# Mutating a minibinder against an AraC family regulator

A tyrosine at the end of a target helix lies against two helices of the starting binder at once. Around it, the site offers a second tyrosine, several aliphatic side chains and charges of both signs. The target is an AraC family transcriptional regulator from Balneolaceae, possibly a single domain of it, and the binder is a 66-residue minibinder.

Target sequence: MKRQPELPIDSAYETLESNLKTIDRVSEWAEFCNYTSSKKFSRLFRNRYGVRPIVIIKKLKLRIATALLMENDLSSFEIAREIGKRDEQALYHFFVQQTGNSPSFYRKKIREKCQAKKQEKKTTE

Starting binder: SAEREFRSIFDLISILLDVIPDPEAKENLRNKIEDFMEKNPSLSPEEFKKKFAEILKAFFEKMAAQ

Co-folded model of the target and the binder:
């Protein structure tokens, strides 16, 4: 039985991006890149990029979730699903773990920023 | 497409810069990347990724030695 070849480590980020709803652990990312050893994958990744792979998974998910919160077009459940979290509670715990604040906190900060920009426009007219 | 590939590369660069806590080190790496891009405006995405990886490796090796 032929084995699929390991992807070059330089292809790993694109693989993560394309499979973000499914990849939540380093072992899953390694598997998507055809590595049977997640330890080898992590070593190659750290040697190339200077950071642990789990950090990139979490940062990318946080960036996407934050951008979706800013757009304010999706429910918290829908945002959770876009980054591969089961539900709104999983999204809540993820945000608190990563930032110390809830998704609600970020929605409030976005509203306050929009109010400040409206106030600034009025004073310059 | 080459445009999509460059977007992914720049997204990764942004994430990697974000994980550097020291503002001076972060600015140093940003300047190295910007200088590299300025001197190499016509690279393919594949060529860019390889050269970029070399810049990162050298940067993090230097940080580890300190």

Every structure and binding verdict here comes from computation, not from experiment. Each step mutates the parent sequence, meaning the best binder so far, and is judged against it. At the outset, binder helix 1 runs past target Y13, Y49, K59 and R63, while helix 3 meets target R48, Y49 and G50.

Step 1. What D11S does, basically, is boost predicted binding. On helix 1, the aspartate forms a salt bridge with target R63 but sits near the like charge of target E17. Serine gives up the bridge, stays against target Y13 and adds a hydrogen bond to it. Elsewhere, binder L16 reaches target V51, and binder S8 slips off Y13. Less repulsion and the new hydrogen bond probably outweigh the losses. D11S joins the parent sequence.

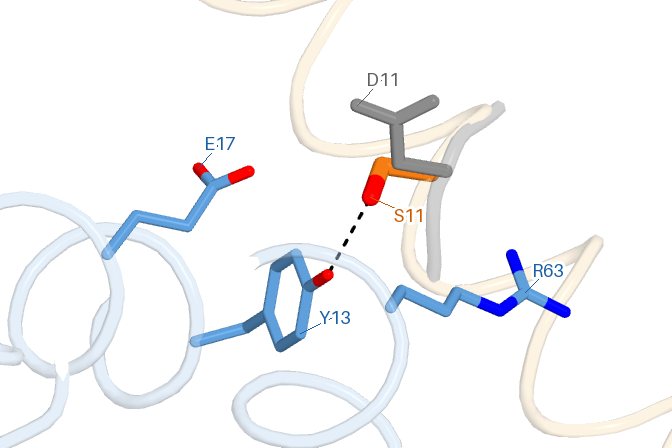
D11S, with the old side chain in gray, the new one in orange, and target Y13, E17 and R63 in blue. Throughout, dashed lines are the polar contacts of just the one model drawn; a bond that most other predictions lack is treated as absent in the text.

Step 2. For binding to the target, L12E is predicted to be very harmful. This helix 1 leucine rests against target Y13 and Y49. Glutamate still touches Y13 and hydrogen bonds to Y49, and binder D18 gains a salt bridge to target R63, although binder L16 loses target V51. Stripping water from a charge between two rings likely costs more than the new bonds repay. L12 stays.

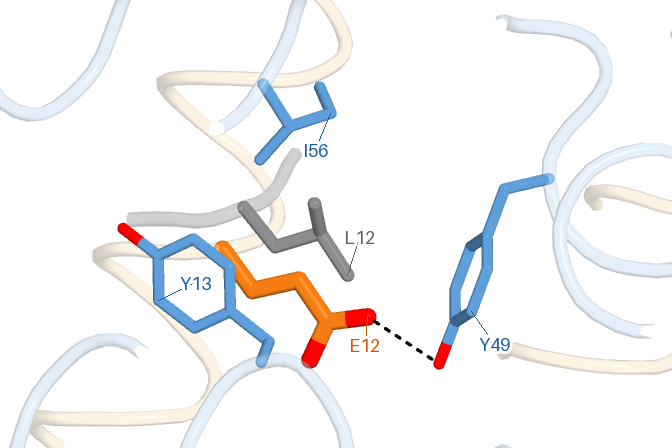
L12E beside target Y13, Y49 and I56.

Step 3. Together, S11F and I15F greatly weaken modelled binding. In the parent sequence, S11 hydrogen bonds to target Y13, and I15 nestles among target Y13, K59, L60 and R63. The double mutant cannot be placed reliably on the target. Two new rings may crowd this face of helix 1, but neither can be blamed alone, and both are dropped.

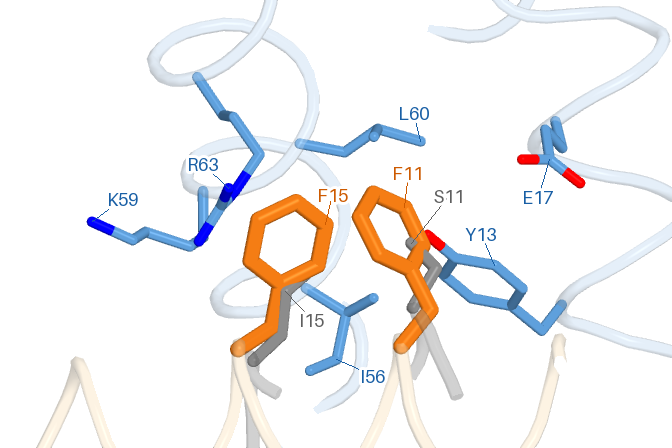
S11F and I15F among target Y13, E17, I56, K59, L60 and R63.

Step 4. With the parent sequence as the baseline, D18V sharply lowers predicted affinity. The aspartate on helix 1 pairs with target K59. Valine instead lies against target Y13, I56 and K59, with the binder sitting differently. The salt bridge may help set the original placement, which new hydrophobic contact does not make up for. D18 is retained.

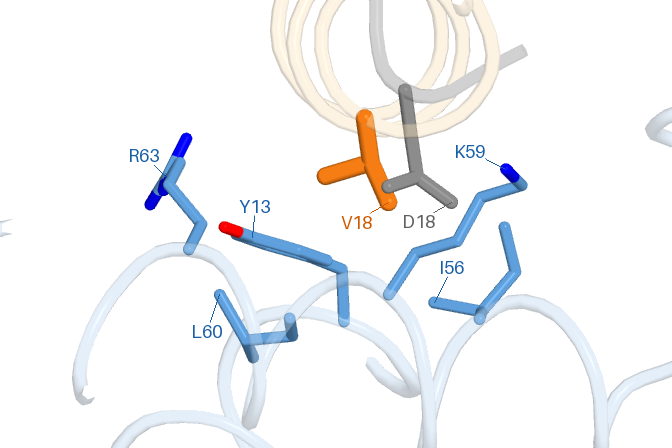
D18V with target Y13, I56, K59, L60 and R63, the old binder overlaid on the mutant's pose.

Step 5. The computed call on I15W is strongly unfavorable. Isoleucine fits between target Y13, K59, L60 and R63, whereas tryptophan yields no trustworthy arrangement of the complex. As step 3 also suggests, this space seems too tight for an aromatic ring. I15 remains.

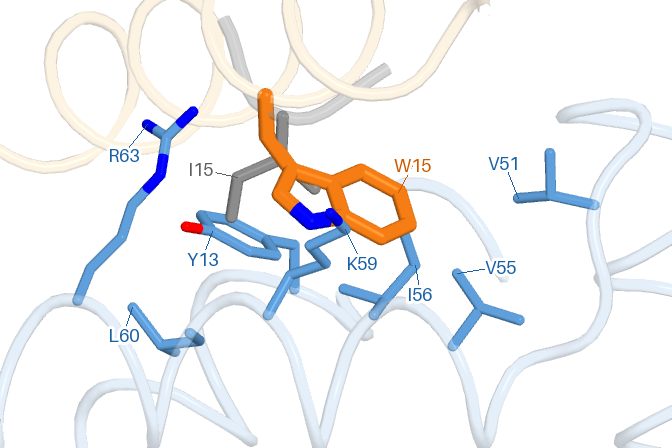
I15W overlaid on the parent's pose, near target Y13, I56, K59, L60 and R63.

Step 6. What L56M does is leave expected binding about as it was. The helix 3 leucine leans on target Y49, which methionine only grazes. Loosening this one contact appears to cost little, and the parent sequence is unchanged.

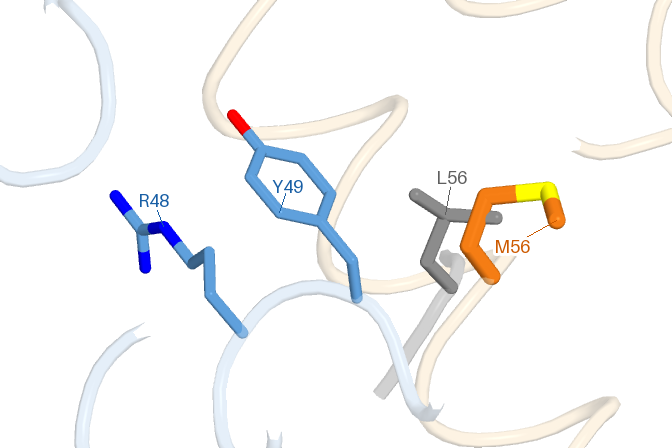
L56M next to target R48 and Y49.

Step 7. For predicted binding, E5D is inconsequential. The helix 1 glutamate lies near the like charge of target E14. The shorter aspartate makes no lasting target contact, while binder V19 picks up target V55. Both changes look helpful, so the contacts do not explain the tie. E5 stays.

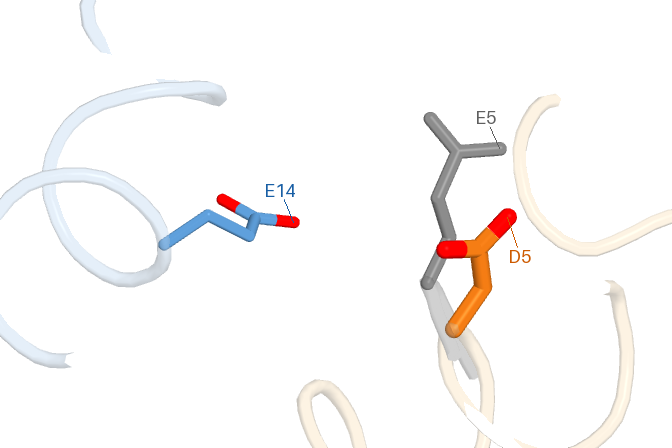
E5D and target E14.

Step 8. The pair L12T and A53L severely weakens computed binding. L12 normally touches both target tyrosines, and A53, on helix 3, touches target R48. The mutant has no dependable model from which to read new contacts. A smaller, more polar residue at position 12 is a plausible cause given step 2, but the two effects cannot be separated. Neither mutation is kept.

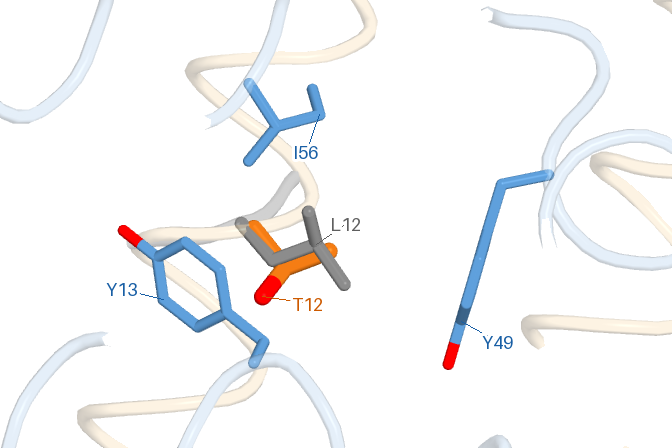
L12T overlaid on the parent's pose, with target Y13, Y49 and I56.

Step 9. Relative to the parent sequence, L16I raises predicted affinity. Both side chains contact target Y49 and V51 from helix 1, but with isoleucine, binder V19 also settles against V51. Moving the branch closer to the backbone presumably refines the fit while preserving hydrophobic character. L16I is carried forward alongside D11S.

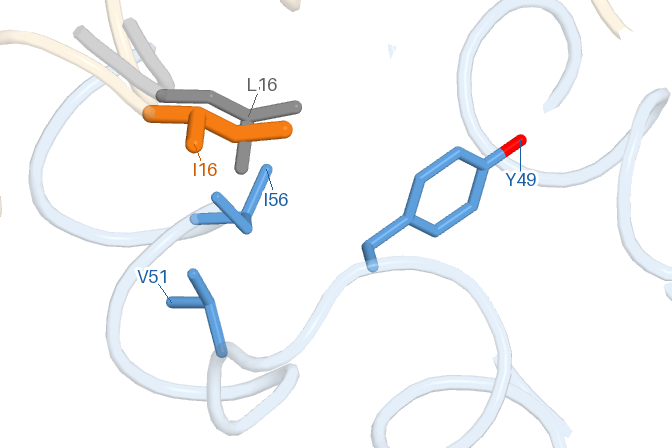
L16I beside target Y49, V51 and I56.

Step 10. For L12R, the predicted verdict is strongly unfavorable. In the current parent sequence, L12 is surrounded by target Y13, Y49 and I56, and with arginine the binder's position becomes uncertain. Both signs of charge have now fared badly here, suggesting that the pocket needs a nonpolar occupant. Leucine is kept.

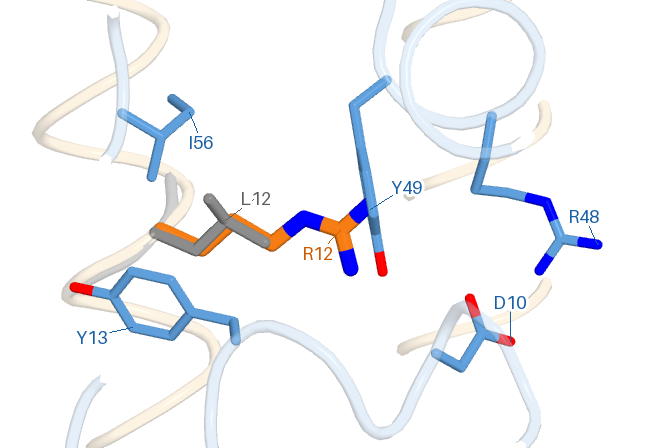
L12R overlaid on the parent's pose, among target D10, Y13, R48, Y49 and I56.

Step 11. E5K basically leaves modelled binding where it was. Lysine replaces a like charge near target E14 with an opposite one, yet hardly reaches that residue. Together with step 7, this suggests a peripheral position where water screens the charges. The mutation is not adopted.

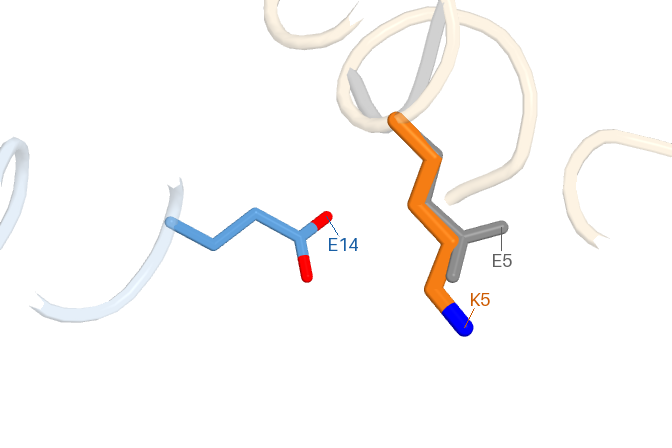
E5K and target E14.

Step 12. For binding to the target, F52V with A53E is predicted to be harmful. On helix 3, F52 touches target Y49 in the parent sequence, but valine has no stable partner, and binder L56 loses Y49 too. Glutamate at 53 keeps alanine's contact with target R48, adds a salt bridge to it, and both touches and hydrogen bonds to Y49, but it also approaches the acidic target D10. Lost packing, repulsion or both could be responsible. The pair is discarded.

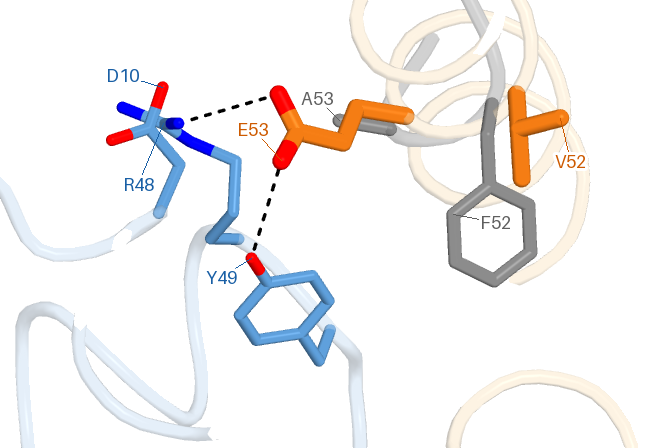
F52V and A53E with target D10, R48 and Y49.

Step 13. F60L has essentially no effect on computed binding. The helix 3 phenylalanine covers target Y49 and the loop residue G50, while leucine reaches only G50. The ring's contact with Y49 therefore seems dispensable. The parent sequence stands.

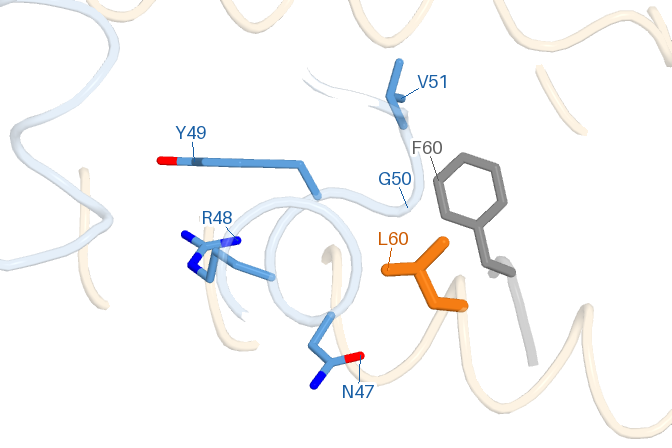
F60L along target N47, R48, Y49, G50 and V51.

Step 14. Against the parent sequence, S14T with L56I keeps expected affinity near baseline. On helix 1, threonine trades serine's hydrogen bond to target R63 for packing against it. Isoleucine preserves leucine's contact with target Y49, while binder A53 gains Y49 and binder F60 gains target V51. The effects may be small or may cancel, and neither mutation is carried on.

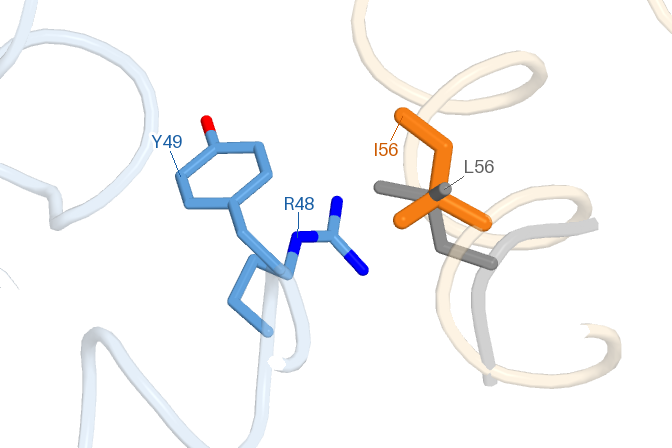
L56I next to target R48 and Y49.

Step 15. The computed call on A53F is neutral. Alanine touches only target R48, whereas phenylalanine spreads over target D10, R48 and Y49. Meanwhile, binder L12 loses target I56 and binder I16 loses Y49, so the gain on helix 3 may come at the expense of helix 1. A53F is set aside.

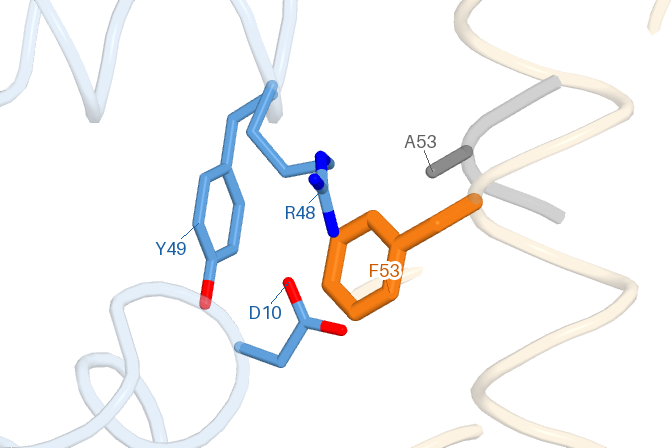
A53F among target D10, R48 and Y49.

Step 16. What A53V and F60R do together is boost predicted binding. Valine extends alanine's contact with target R48 to Y49. Arginine gives up phenylalanine's contact with Y49, stays on target G50 and hydrogen bonds to the backbone of target N47. Binder L12 again loses target I56. Modest extra bulk at 53 could help, as could a hydrogen bond donor near the end of a target helix, but neither mutation is tested alone. Both are kept.

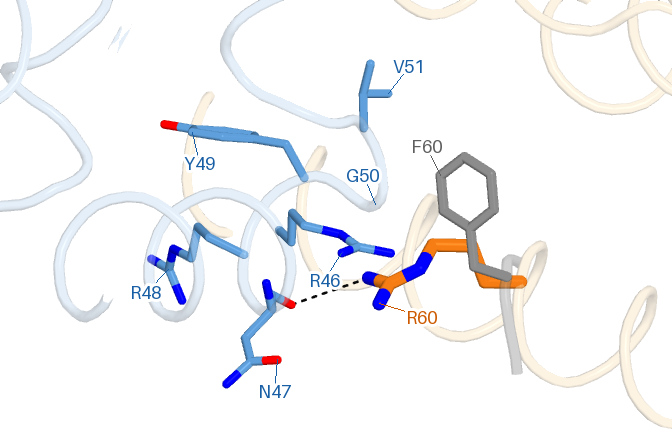
F60R along target R46, N47, R48, Y49, G50 and V51.

The best design combines D11S, L16I, A53V and F60R, and is predicted to bind far better than the starting binder, with a confidently modelled interface.

Final binder: SAEREFRSIFSLISIILDVIPDPEAKENLRNKIEDFMEKNPSLSPEEFKKKFVEILKAFREKMAAQ

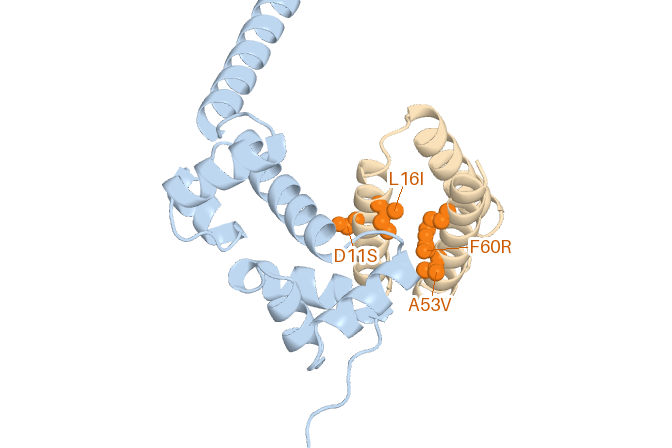
The whole final complex, with the target in pale blue, the binder in pale orange and the side chains that differ from the start as orange spheres.

The predictions favor a binder that lays medium-sized aliphatic side chains across target Y13, Y49 and their hydrophobic neighbors. Helix 1 appears to carry the interface, with leucine at 12 between the tyrosines, isoleucine at 15 against target Y13, I56, K59 and L60, and isoleucine at 16 against target Y49 and V51. Beside this core, the models prefer a small, neutral hydrogen bonding residue at 11 and an aspartate at 18 to pair with target K59.

On helix 3, they favor valine at 53 combined with arginine at 60. Binder position 56 tolerates similar hydrophobic residues, and position 5 accepts either charge. The predictions argue against charge at 12, a bulky aromatic at 15, replacing the aspartate at 18 with valine, and shrinking F52 while placing an acid at 53.